Interviewer: The target is a nuclear pore complex subunit from Cytophagales, possibly a single domain of it: MYTAKGTESSPEIHLDFQKGLFRISGKSIPENPWEVYQPILDHLAEYQKAPISDTILEIELEFFNTSSSKMLLDIINELEKIHAANKSNVLIKWMYNDEDMMEVGEDFKYLLSVPFELINVS

The starting nanobody, numbered sequentially along its chain, is: QVQLQESGGGLVQAGGSLRLSCAASGITFDGVNMAWYRQTPGKQRERIAIITFLDQIGYVDSVKGRFTISRDDAKNTMYLQMNSLIPEDTAVYYCNLRQRRGRDFLRFWGRGTQVTVSS

Designer: Every structure and binding verdict here comes from computation rather than experiment.

Interviewer: Is the nanobody's F105Q variant an upgrade or a downgrade?

Designer: A predicted downgrade. F105, in CDR3, rests against the target's D100 and V104, and with glutamine the model finds no reliable pose. A flexible amide probably cannot replace the ring's broad nonpolar surface.

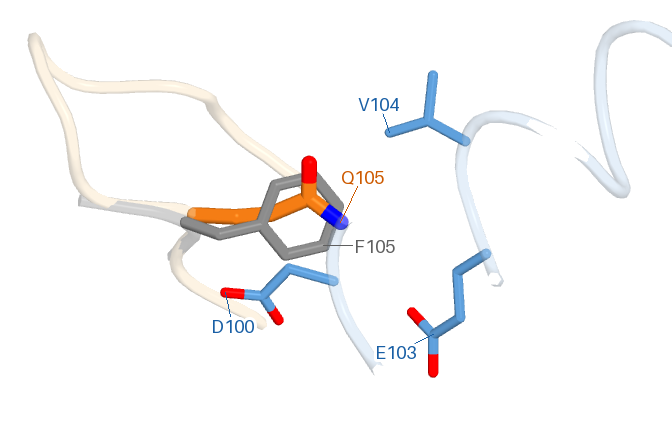
F105Q beside target D100, E103 and V104, with the old side chain gray, the new one orange and target residues blue. Each close-up shows one of several predicted models, with close polar atoms joined by dashes; the discussion ignores those that don't recur across predictions.

Interviewer: Does Q56E sacrifice binding strength?

Designer: Yes, a great deal of predicted strength. Q56, in CDR2, lies against target L73 and L111, whereas the variant has no dependable placement. Glutamate keeps the shape but adds a charge, which is likely costly beside leucines.

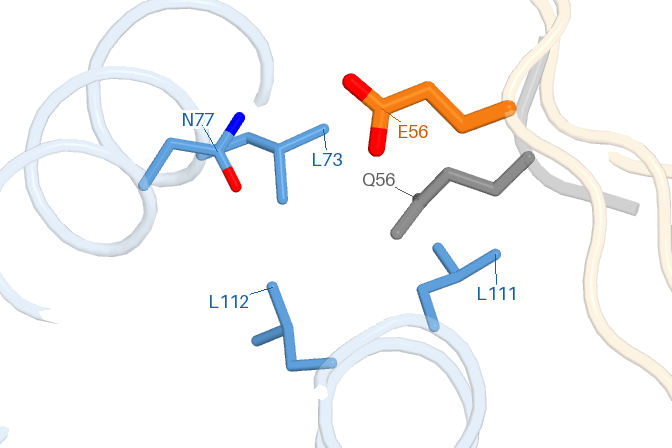
Q56E with target L73, N77, L111 and L112.

Interviewer: Does N33D weaken binding?

Designer: No, it strengthens predicted binding, and the variant becomes the incumbent. N33, in CDR1, only grazes target D107. Aspartate puts a negative charge near that acid, which would ordinarily repel it, so the contacts don't explain the gain.

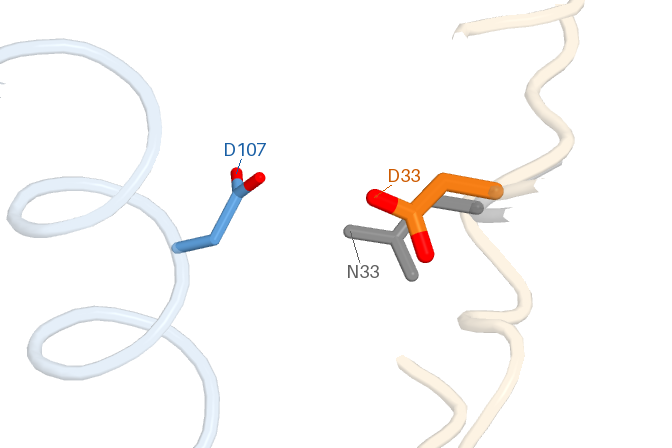
N33D next to target D107.

Interviewer: Is binding gained or reduced with I57Y?

Designer: Sharply reduced, in the prediction. I57, in CDR2, just brushes target L111, yet tyrosine leaves the pose uncertain. So faint a contact explains little, though the larger ring may disturb the loop.

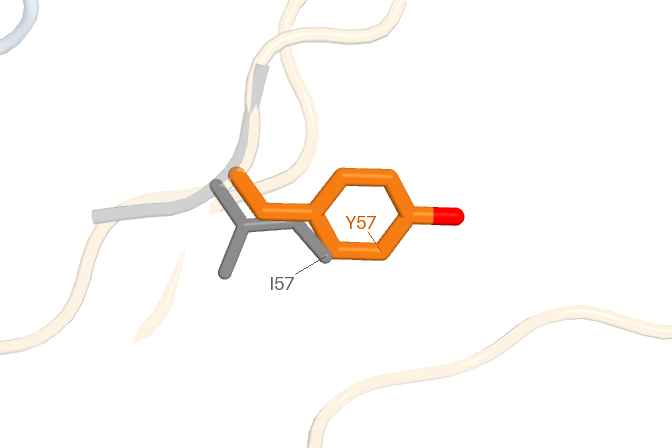
I57Y, with no target residue near enough to draw.

Interviewer: Is I50A an upgrade or a downgrade?

Designer: A large computed downgrade. In the incumbent, I50 of CDR2 lightly touches target D107, Y110 and L111. With alanine, no trustworthy pose emerges. Isoleucine's bulk probably fills space against that helix that a methyl group leaves empty.

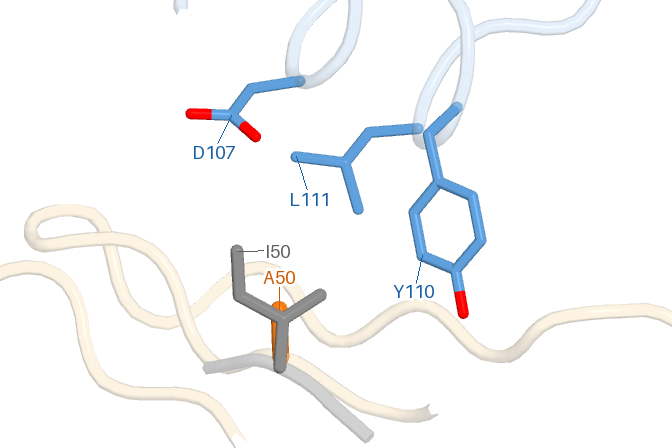
I50A with target D107, Y110 and L111.

Interviewer: Do F53N and Q56I together sacrifice strength?

Designer: Yes, the prediction falls steeply. In CDR2, F53 sits against target T66 and S69, and Q56 against L73 and L111. The variant cannot be placed with confidence. It loses an aromatic ring and swaps an amide for a branched hydrocarbon, so I can't apportion the blame.

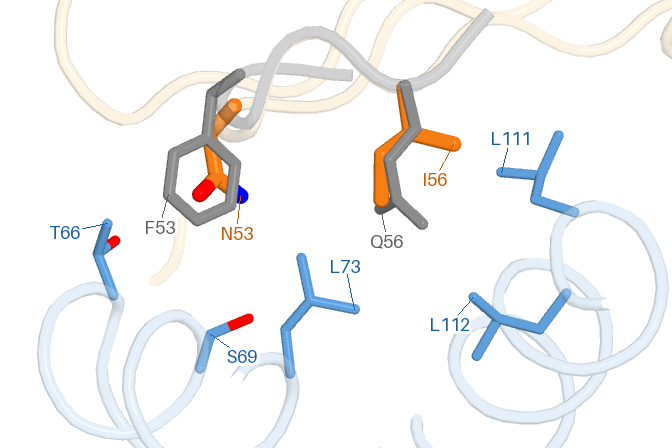
F53N and Q56I with target T66, S69, L73, L111 and L112.

Interviewer: Does R107N weaken binding?

Designer: Yes, severely, according to the model. The nanobody's R107, in CDR3, forms salt bridges with target D100 and E103. Asparagine is shorter and neutral, and the pose becomes unreliable, presumably because that charge pairing helps anchor the loop.

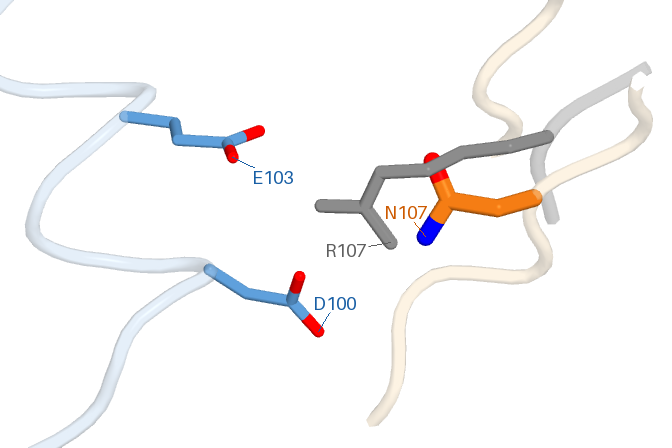
R107N facing target D100 and E103.

Interviewer: Is binding gained or reduced with T52R?

Designer: Predicted binding is greatly reduced. T52, in CDR2, makes only glancing contact with target L111, and arginine yields no convincing pose. A positive charge might seem suited to this acidic target, but there may be no room here for so long a side chain.

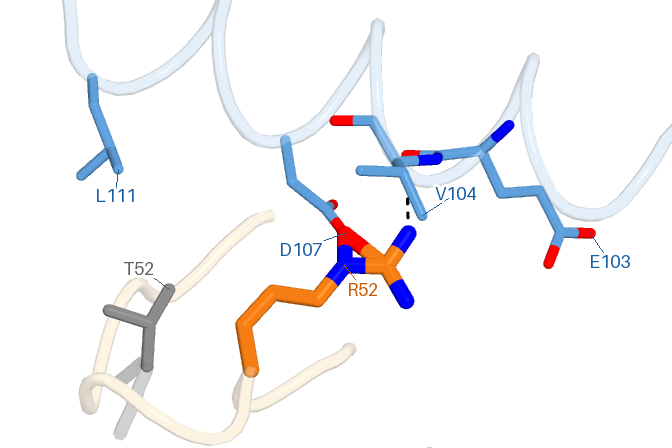
T52R with target E103, V104, D107 and L111.

Interviewer: Is Q56V an upgrade or a downgrade?

Designer: A major downgrade in the model. Glutamine's packing against target L73 and L111 gives way to an uncertain pose. Valine is nonpolar like those leucines, but is perhaps too short, and branched too near the backbone, to fit as glutamine does.

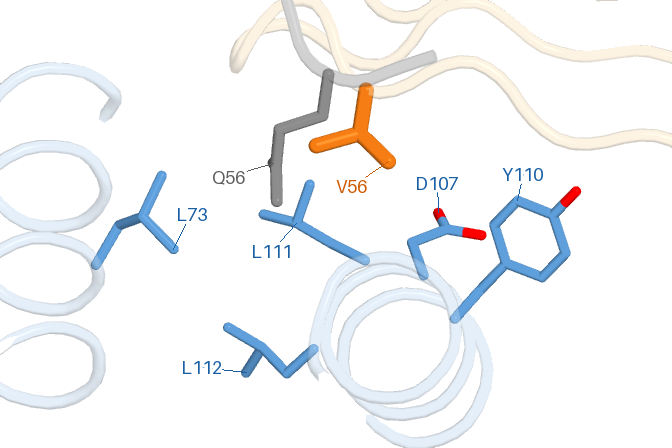
Q56V with target L73, D107, Y110, L111 and L112.

Interviewer: Does R100Q sacrifice strength?

Designer: No, predicted strength improves, and this variant, which keeps N33D, becomes the incumbent. The nanobody's R100, in CDR3, hydrogen-bonds to the backbone of target F64. Glutamine preserves that bond, and the nanobody's F105 gains packing against target M101. The bond evidently needs no charge, and a smaller side chain may let the loop settle closer.

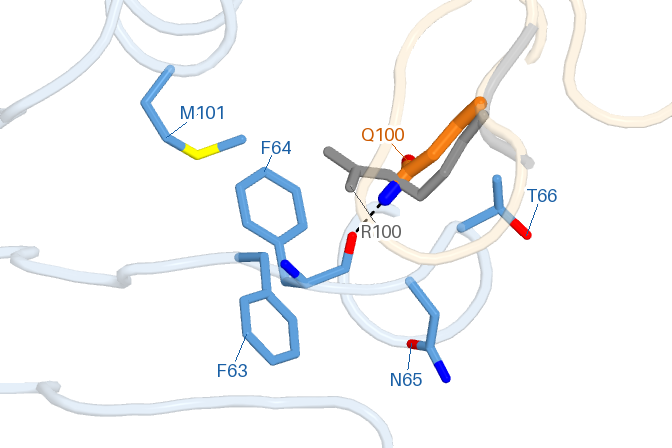
R100Q with target F63, F64, N65, T66 and M101.

Interviewer: Does I57M weaken binding?

Designer: Yes, it is expected to. Methionine skims target L111 just as isoleucine does, but its neighbors' contacts change. The nanobody's I50 gains packing on target D107 and L111, while L54 loses S69 and L73, and Q56 loses L73. The nanobody's R103 also comes near the like-charged target K27. Taken with the tyrosine result, this suggests that I57 helps position CDR2.

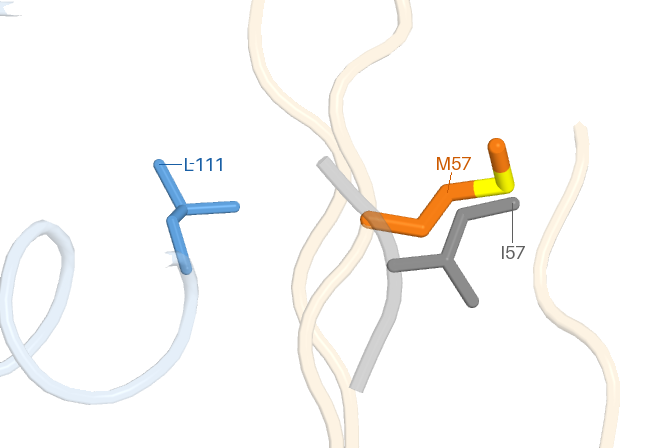
I57M beside target L111.

Interviewer: Is binding gained or reduced with R107T?

Designer: Heavily reduced, by the calculation. Threonine cannot make this CDR3 arginine's salt bridges to target D100 and E103, and no credible pose remains. As with asparagine, polarity seems no replacement for reach and positive charge.

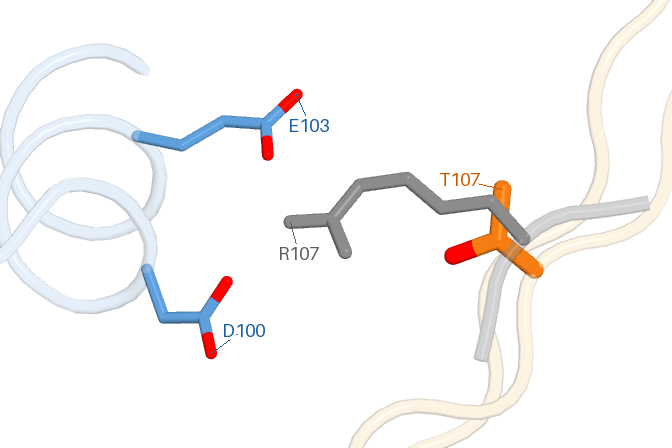
R107T facing target D100 and E103.

Interviewer: Is R107D an upgrade or a downgrade?

Designer: A steep predicted downgrade. The nanobody adopts a different pose, in which the new aspartate has no consistent contact with the target. The bridges to target D100 and E103 are gone, and an acid would likely be repelled from that site.

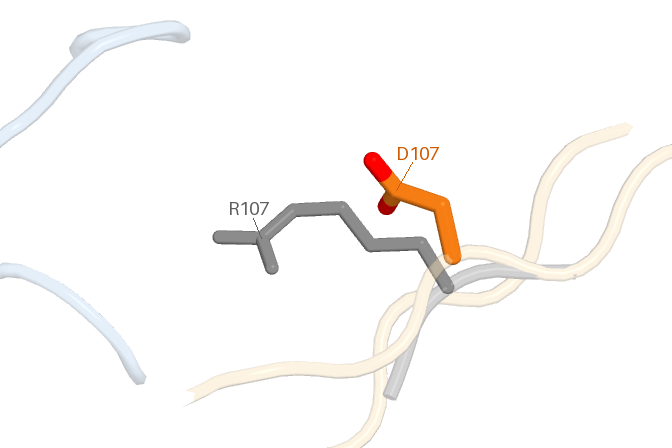
R107D, with the old binder overlaid on the new pose and no target residue near enough to draw.

Interviewer: Does R103V sacrifice strength?

Designer: No, computed strength is about preserved, and the incumbent stays. The nanobody's R103, in CDR3, forms a salt bridge with target E62 and leans on F63. Valine gives up the bridge but keeps the packing. This bridge therefore looks dispensable, perhaps because nonpolar contact with the ring is enough.

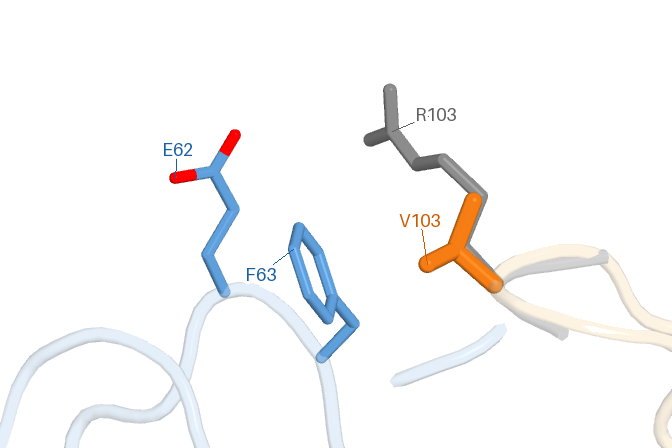
R103V with target E62 and F63.

Interviewer: Do Y59H and R103I together weaken binding?

Designer: No, they strengthen modelled binding, and both join the incumbent. At CDR2 position 59, histidine retains tyrosine's backbone hydrogen bond to target Y110. At CDR3 position 103, isoleucine drops the bridge to target E62 and still packs against F63. A nonpolar side chain plausibly suits that ring, but neither substitution appears alone, so the gain belongs to the pair.

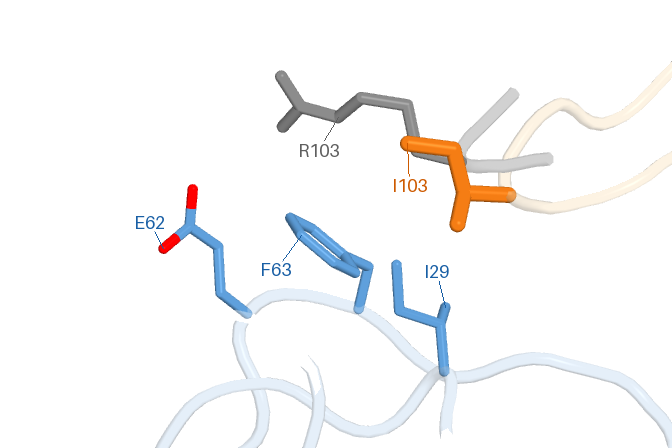
R103I with target I29, E62 and F63.

Interviewer: Is binding gained or reduced with F53A?

Designer: Much reduced, in the prediction. The CDR2 ring covers target T66 and S69, while alanine scarcely reaches T66. Over in CDR3, Q100 loses its packing on target T66, and F105 loses target M101. The ring's bulk seems to help seat both loops, consistent with the poor showing of the variant containing F53N.

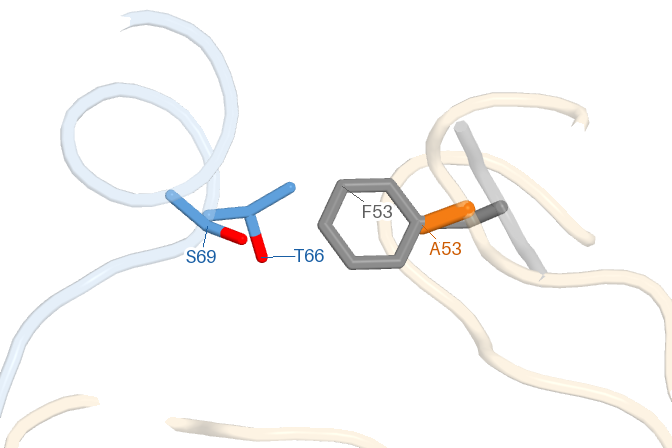
F53A with target T66 and S69.

Interviewer: Is Q56N an upgrade or a downgrade?

Designer: A large predicted downgrade. Asparagine keeps the amide but is one carbon shorter, and the CDR2 packing against target L73 and L111 gives way to an unresolved pose. Alongside glutamate and valine, this suggests that the site wants both glutamine's length and its neutrality.

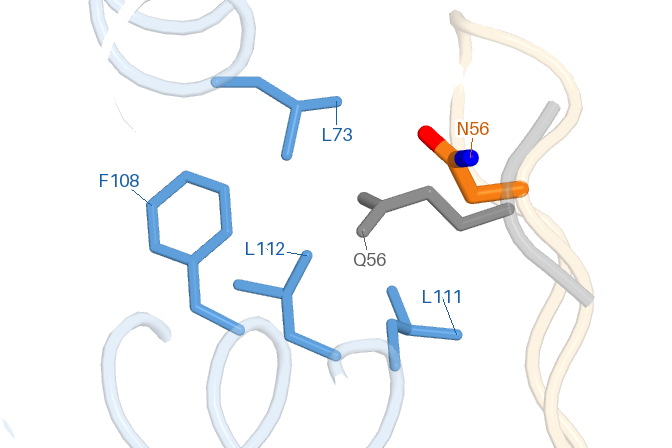
Q56N with target L73, F108, L111 and L112.

Interviewer: Which design is best overall?

Designer: The incumbent carrying N33D, Y59H, R100Q and R103I. It has a confidently modelled interface and is predicted to bind far better than the starting nanobody. Its sequence is: QVQLQESGGGLVQAGGSLRLSCAASGITFDGVDMAWYRQTPGKQRERIAIITFLDQIGHVDSVKGRFTISRDDAKNTMYLQMNSLIPEDTAVYYCNLRQQRGIDFLRFWGRGTQVTVSS

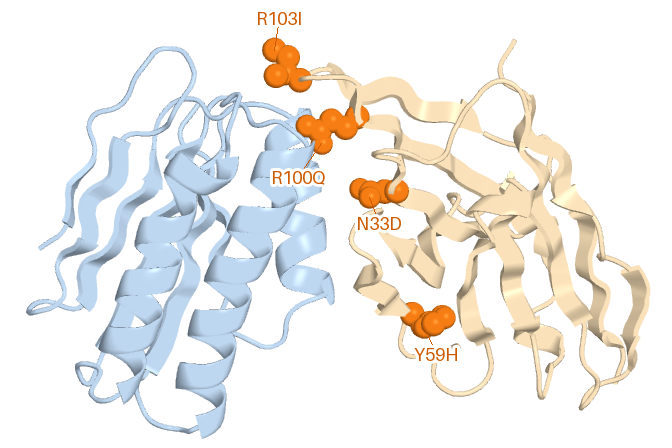
The whole final complex, with the target pale blue, the binder pale orange and side chains that differ from the start as orange spheres.

Interviewer: What does this target want from a binder?

Designer: The predictions favor long, positive side chains facing its acidic helix. The nanobody's R107 pairs with target D100 and E103, and neutral or acidic replacements fare badly. R98 bridges to target E103 and D107, and framework R47 to D107, though no variant tests either.

They also favor close packing around those charges: aromatic F53 on target T66 and S69, aromatic F105 on D100, M101 and V104, and a bulky I50 against Y110. The target's L73 is covered by the nanobody's L54 and by a long, neutral Q56, which also reaches L111. The nanobody's H59 and V60 add backbone hydrogen bonds to target Y110.

Positive charge isn't favored everywhere. Neutral Q100 serves at the backbone of target F64, and a nonpolar residue at nanobody position 103 suffices against F63. Even D33 is favored beside target D107, for reasons that remain unclear.

The predictions argue against shrinking I50 or F53, replacing F105 with an amide, shortening or charging Q56, and putting larger or longer side chains at T52 or I57, however slight their direct contacts look.